Mutating a helical minibinder against NifX

The target was the nitrogen fixation protein NifX from Paenibacillaceae: MKVAFASKDGKRIDAHFGQCSSFSIFELKEEKYRWLESRTVHADSDTDEHDIRVARRVESIGDCTLLFVSSIGNDAVKQLMKDGIMILKVEPESEVIPQMDGLLNLLRERPPLWLVKAARRAGEWSD

The starting design was a 64-residue minibinder: SEELREEVEEMEEEVEELAMEVTGDPEVVRAMIRRIRERAGGNPRRYLIYLILARFFLENFLAQ

The two are predicted to dock like this:
Amino acid sequence: MKVAFASKDGKRIDAHFGQCSSFSIFELKEEKYRWLESRTVHADSDTDEHDIRVARRVESIGDCTLLFVSSIGNDAVKQLMKDGIMILKVEPESEVIPQMDGLLNLLRERPPLWLVKAARRAGEWSD
Amino acid sequence: SEELREEVEEMEEEVEELAMEVTGDPEVVRAMIRRIRERAGGNPRRYLIYLILARFFLENFLAQ
């Protein structure tokens, strides 16, 4: 799955979603992650309405599953949810790599209890 | 497989309820579920995993 960060420099999550100039894109696969690209958003016109600016950014990350962002408005939340993109709002200036490490650790080392129970009920997990 | 089907149905309902709490708009909820299904590519185990992720992030969003 692909993970997007609202980050200008790829290091810190530093932008409001509707004003973000680029997204840092990672791939999360098989208990690993790797950086894929920096995705530059097409320049806004000074006369663009808010909803056009939001739509441009939503389209830019339309292939992603997760978005990490420091600030986001309700209209953007609704549009991203329509595309099945899950949103995590983090403190401004949070570091990108520690967030990816945290996500990987959550999925690897501390699986939710319901998943462990489901695997045991299936009885076939040893394969 | 019957057990997996039941797990999917239960989780889907929970996700729909949480998404409704976040957005207040049933059209957004239906669109979100459609997208998650599309990503799963007809694989019910993948669909369940995506639903579980959605539940986790929706709960986190509501807690803020």

The site on NifX centered on a helix bearing V77, K78, M81, K82 and D83, a loop through G84, and a strand from M86 to K89. Nearby lay M1, the G62 to T65 loop and a helical region around L106 and L107. The binder met this surface with three helices. All structures and binding effects described here were predicted by computer, not measured. Each mutant was compared with the reference, meaning the best design up to that point. Mutated positions always belong to the binder.

V22->F, in the first helix, was predicted to be advantageous. Valine had only grazed the target's V77 and M81, whereas phenylalanine rested against both, probably filling spare room over this hydrophobic patch. The binder shifted, bringing its I36 against the target's G84 and giving its R39 a hydrogen bond to the target's G62 backbone, though some contacts elsewhere were lost. This mutant became the reference.

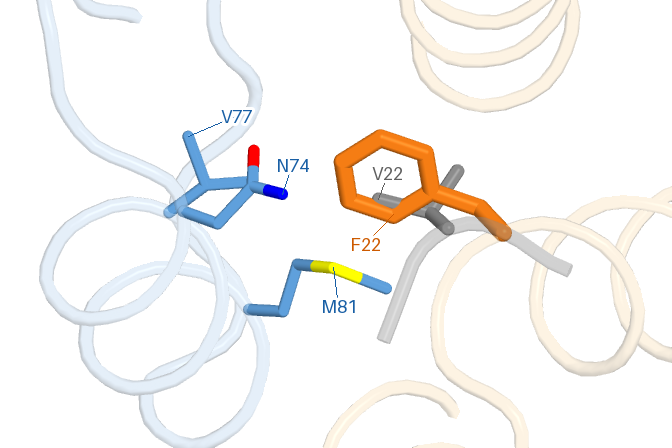
V22->F near target residues N74, V77 and M81, with the old side chain in gray, the new one in orange and the target's residues in blue. Only one of the repeated predictions is pictured each time, with dashes for its possible hydrogen bonds; some don't hold up in repeat predictions, and the text doesn't count them.

F22->W together with R35->H was predicted to be severely damaging, leaving no reliable model of the complex. F22 had covered the target's V77 and M81, and R35, in the second helix, had lain against the target's D83. Tryptophan may have been too large, or histidine a poor partner for the aspartate, but the two effects could not be separated.

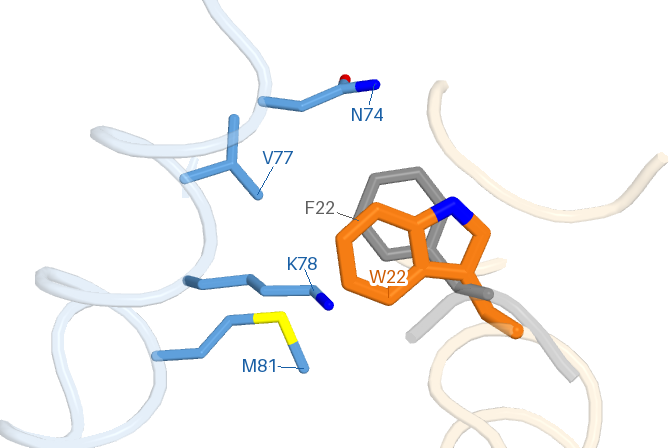
F22->W with target residues N74, V77, K78 and M81.

The pair E14->S and A31->G was also predicted to be highly damaging. Position 14, in the first helix, had no lasting target contact with either side chain. In the second helix, A31 had sat against the target's K82, which glycine hardly reached. The binder moved, and its R39 no longer lay against the target's G84. Both mutations lower helix propensity, so either could have contributed.

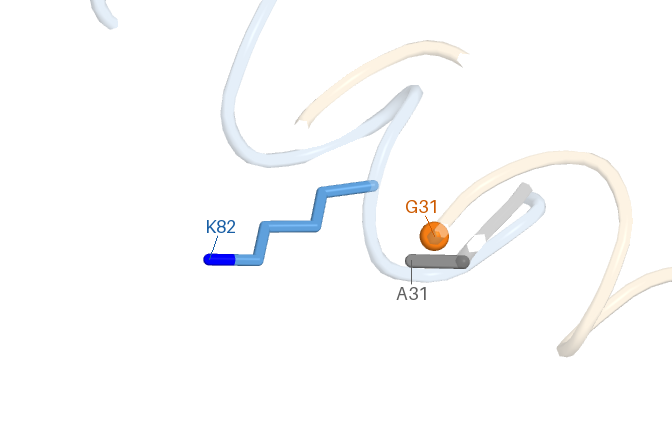
A31->G beside target residue K82.

For I36->W, in the second helix, the prediction was strongly damaging. Tryptophan kept isoleucine's contacts with the target's G84 and M86 and even added a hydrogen bond to the G84 backbone. However, the binder's R39 lost its close fit against G84, suggesting that the large ring interfered with its neighbor.

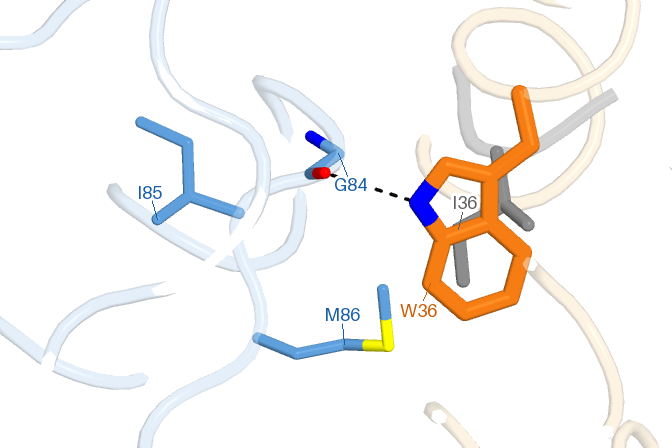
I36->W with target residues G84, I85 and M86.

Y50->L, in the third helix, was predicted to be very damaging. Tyrosine had lain against the target's T65 and M86, and the shorter leucine only brushed them. The binder settled differently, picking up contacts elsewhere but losing those of its I36 and R39 with the target's G84. The ring may have helped hold the neighboring helix in position.

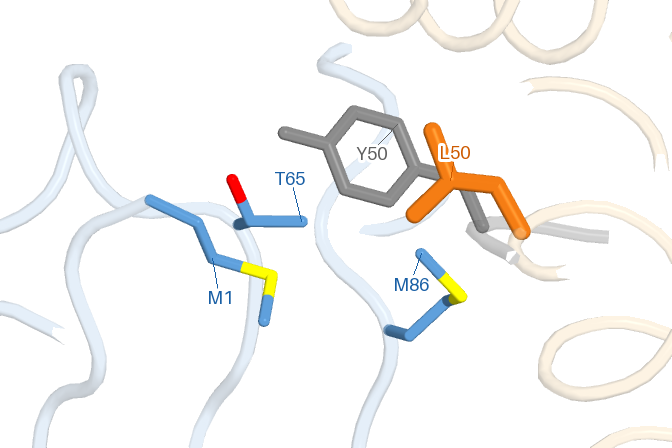
Y50->L with target residues M1, T65 and M86.

F56->V, also in the third helix, was predicted to be advantageous. Phenylalanine had touched the target's L106 in the starting design but had no consistent partner in the reference, and valine made only a glancing contact with the target's L88. These contacts did little to explain the gain. The new reference carried F22 and V56.

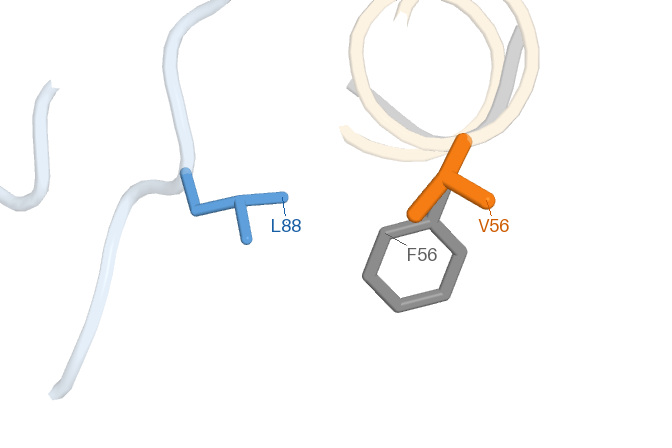
F56->V near target residue L88.

Tried on this new reference, I36->W was again predicted to be severely damaging. As before, tryptophan touched the target's G84 and M86 and hydrogen bonded to the G84 backbone, while the binder's R39 lost its fit against G84. This time the binder's Y50 also came away from the target's M1 and M86, reinforcing the impression of crowding.

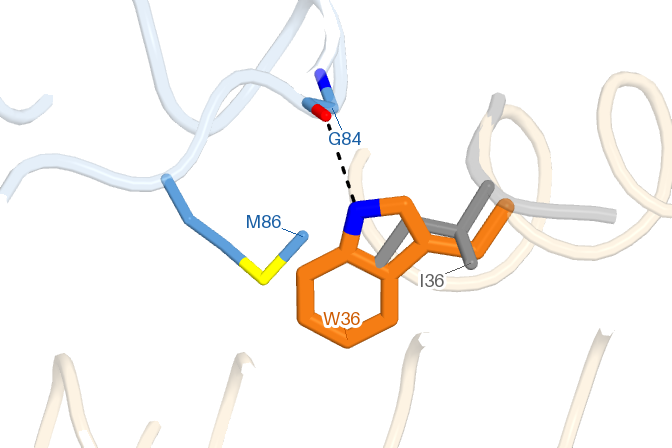
I36->W beside target residues G84 and M86.

R55->F, in the third helix, was predicted to be tolerated, with no clear change. Arginine had been close to the target's R120, a pairing of like charges, and phenylalanine instead leaned on the target's V116 and R120. Although that looked like better chemistry, it brought no evident benefit, and the reference kept R55.

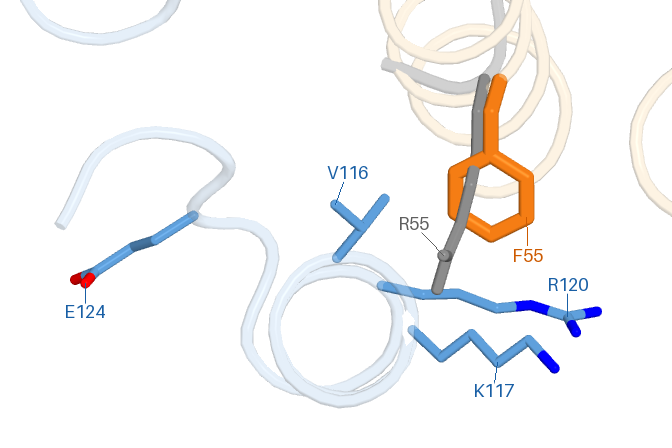
R55->F with target residues V116, K117, R120 and E124.

Combining R39->T with F57->L was predicted to be highly damaging, and no dependable bound arrangement emerged. From the second helix, R39 had hydrogen bonded to the target backbone at G62, C64, D83 and G84. From the third, F57 had covered the target's V77, M81, M86 and I87. Threonine would lack the reach for that network and leucine offers less surface than a ring, so both were plausible culprits.

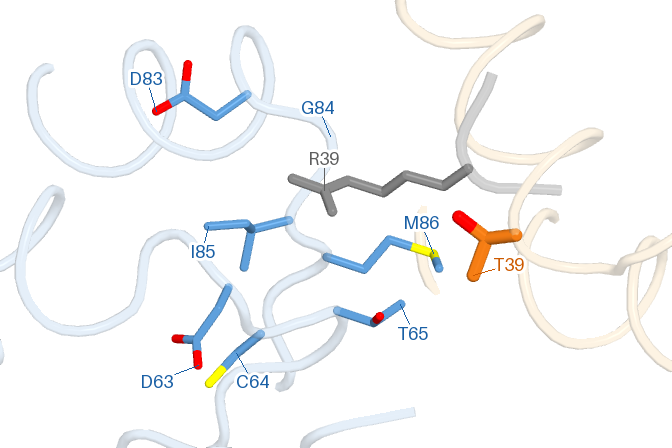
R39->T with target residues including D63, C64, D83 and G84.

E7->D with R39->H came out as strongly damaging in the prediction. Position 7, in the first helix, had formed a salt bridge with the target's R121 at the start, but now neither acid held a stable contact. Histidine touched the target's T65 and G84, yet retained only the D83 bond from arginine's backbone network. The binder's I36 and L53 also lost the target's M86. The broken network was the likelier cause, although the histidine was not tested alone.

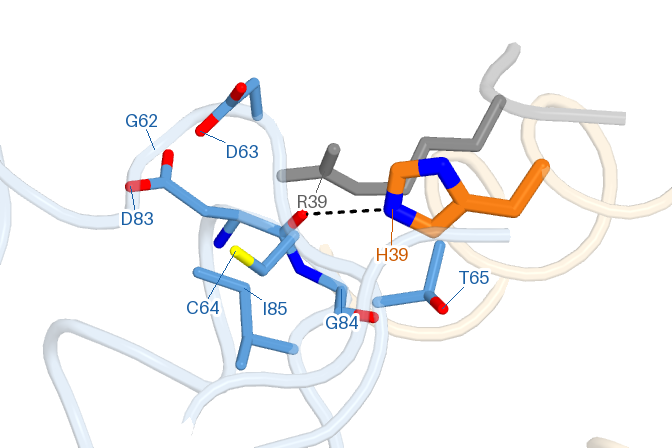
R39->H with target residues including G62, C64, T65, D83 and G84.

I36->L was predicted to be tolerated. Leucine met the target's G84 and M86 just as isoleucine had, consistent with a space suited to a medium aliphatic side chain. The binder's T23 gained contact with the target's K78 and M81, but with no clear improvement the reference stayed as it was.

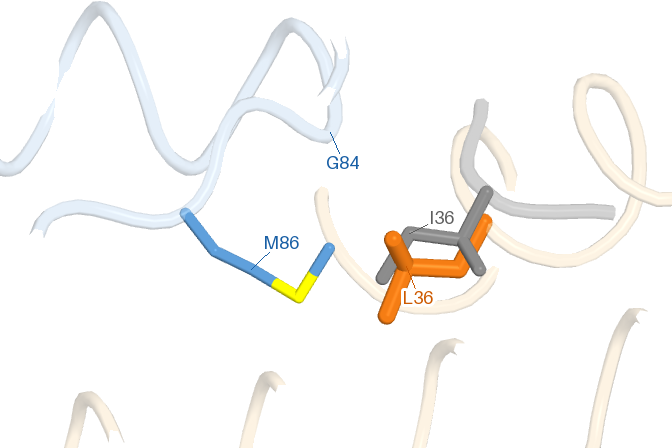
I36->L beside target residues G84 and M86.

The prediction for M32->L, in the second helix, was likewise neutral. Both side chains rested on the target's M81, so hydrophobic bulk of about this size seemed sufficient, with no special need for sulfur. The reference retained methionine.

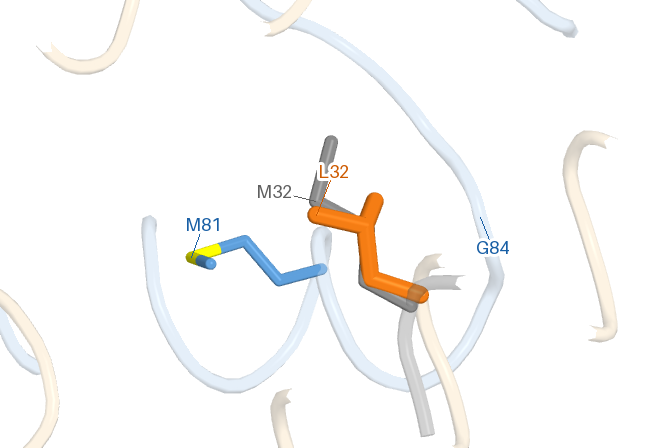
M32->L with target residues M81 and G84.

A19->I, in the first helix, was predicted to be very damaging. Alanine had scarcely touched the target's M81, and isoleucine made full contact. But the binder shifted and, despite new contacts from its T23 and M32, its R39 lost the fit against the target's G84. The branched side chain may have acted as a wedge where there was little room.

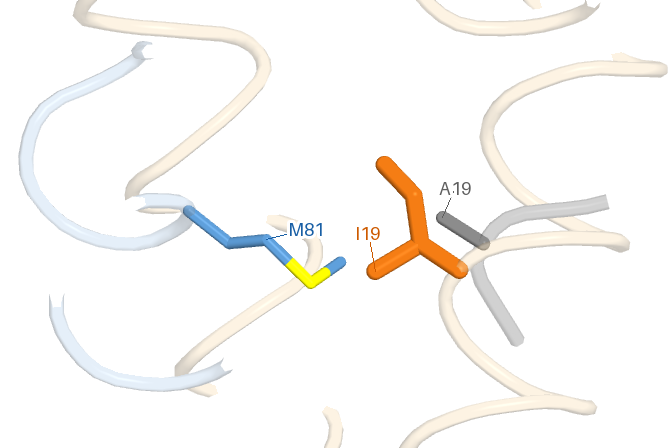
A19->I beside target residue M81.

E7->F plus L58->I was predicted to be tolerated. Phenylalanine reached the target's L115 and A119 where glutamate had held no contact, while isoleucine, in the third helix, gave up leucine's faint touch on the target's M81. The binder moved and its Y50 lost the target's M1. Gains and losses may have cancelled, and neither mutation was kept.

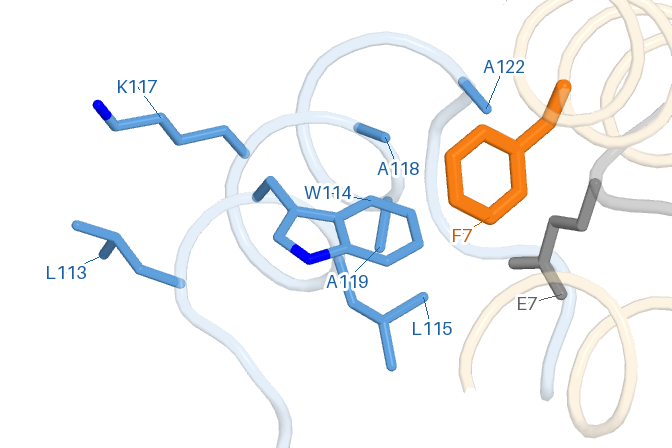
E7->F with target residues including W114, L115, A118 and A119.

E14->V and F57->V together were predicted to be severely damaging. Position 14 again stayed clear of the target. Valine at 57 kept the target's I87 but lost V77, M81 and M86, and in the shifted complex the binder's V28 and I36 lost contacts too. Removing the ring probably hollowed out the interface, though an effect of V14 on the fold could not be excluded.

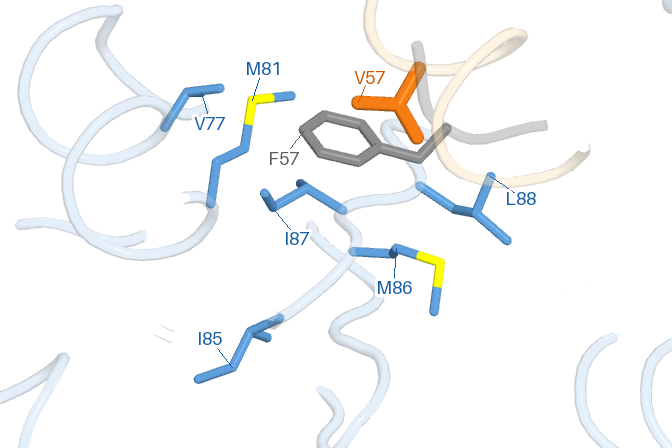
F57->V with target residues including V77, M81, M86 and I87.

E6->D, in the first helix, was predicted to be neutral. Neither side chain engaged the target and the charge was unchanged, so little difference was to be expected. The reference kept E6.

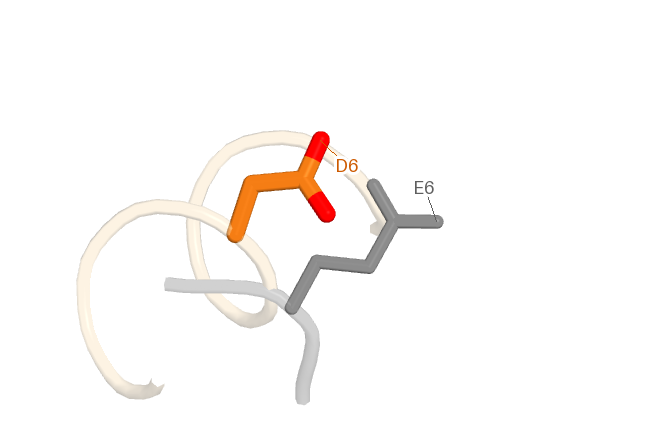
E6->D, with no target residue near enough to be drawn.

Y50->W was predicted to be highly damaging. Tryptophan preserved tyrosine's contacts with the target's M1 and T65 but lost M86. The binder's I36, L53 and F57 also lost the target's G84, M86 and V77, respectively. With both a smaller and a larger replacement faring badly, this spot seemed to need something close to tyrosine's shape.

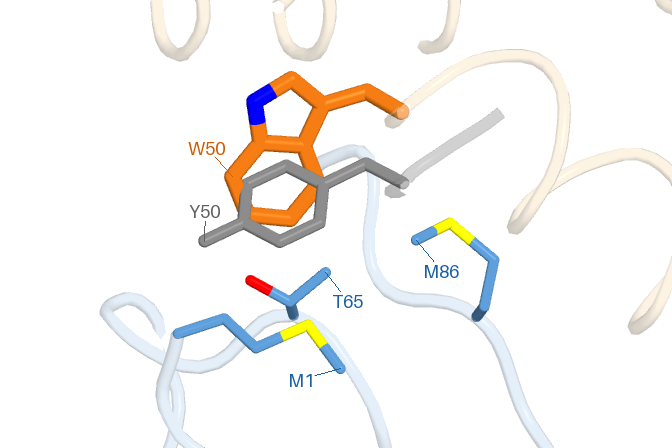
Y50->W with target residues M1, T65 and M86.

I49->T with A54->G, both in the third helix, was predicted to be advantageous. Threonine, like isoleucine, only skimmed the target's L107, and glycine loosened alanine's contact with the target's M86. The binder's T23 gained the target's K78 and M81, but that had also happened in neutral and damaging mutants. The contacts therefore left the benefit unexplained, and neither mutation could be credited alone. Both joined the reference.

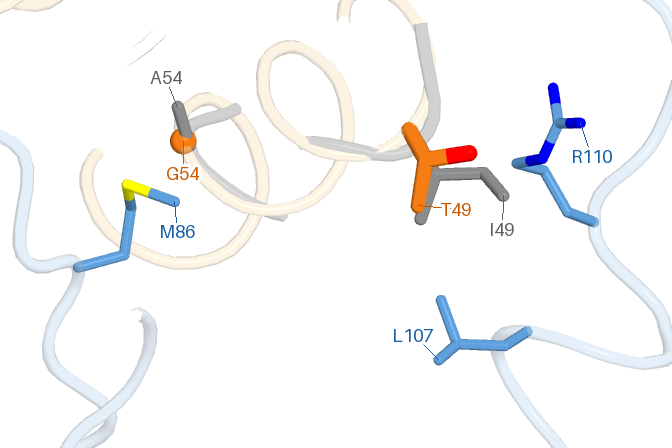
I49->T and A54->G with target residues M86, L107 and R110.

T23->A with R55->K was predicted to be tolerated. At the end of the first helix, threonine's contacts with the target's K78 and M81 gave way to a hydrogen bond from the alanine backbone to K78, and the binder's F22 reached the target's N74. Neither arginine nor lysine at 55 held on to the target. The exchange appeared roughly even, and the reference was unchanged.

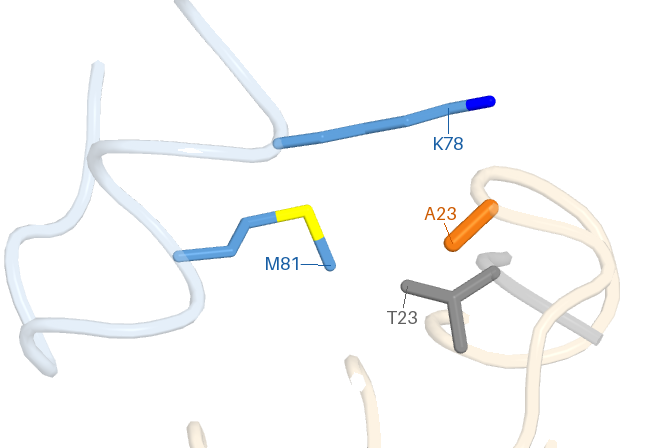
T23->A with target residues K78 and M81.

The best design overall carried V22->F, I49->T, A54->G and F56->V. It was predicted to be a large improvement on the start, with a confidently modelled interface, and had this sequence: SEELREEVEEMEEEVEELAMEFTGDPEVVRAMIRRIRERAGGNPRRYLTYLILGRVFLENFLAQ

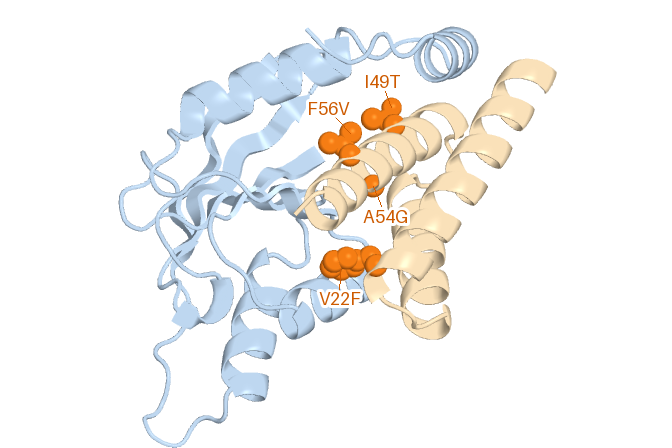
The whole final complex, with the target in pale blue, the binder in pale orange and the side chains that differ from the start as orange spheres.

For this target, the predictions favored well-fitted hydrophobic cover over V77, M81, M86 and I87 of NifX. On the binder, that meant phenylalanine at 22 and apparently at 57, with F61 extending the cover to the target's I72 and K89. Binder positions 32 and 36 suited medium hydrophobic side chains, with leucine acceptable at either, and position 50 favored tyrosine beside the target's M1 and T65. The main polar anchor appeared to be the binder's R39, whose long side chain offered hydrogen bonds to the target backbone at G62, C64, D83 and G84. Its replacements were only tested in pairs, but every mutant that loosened its fit against G84 fared much worse.

The predictions also favored a small residue at binder position 19, valine over phenylalanine at 56, and T49 with G54 as a pair. They argued against tryptophan at 36 or 50, isoleucine at 19, leucine at 50 and, less certainly, shorter side chains at 39 or 57. New contacts from positions 7 and 55 brought no clear gain, and extra contact elsewhere did not pay when it disturbed the fit around the target's G84 and M86.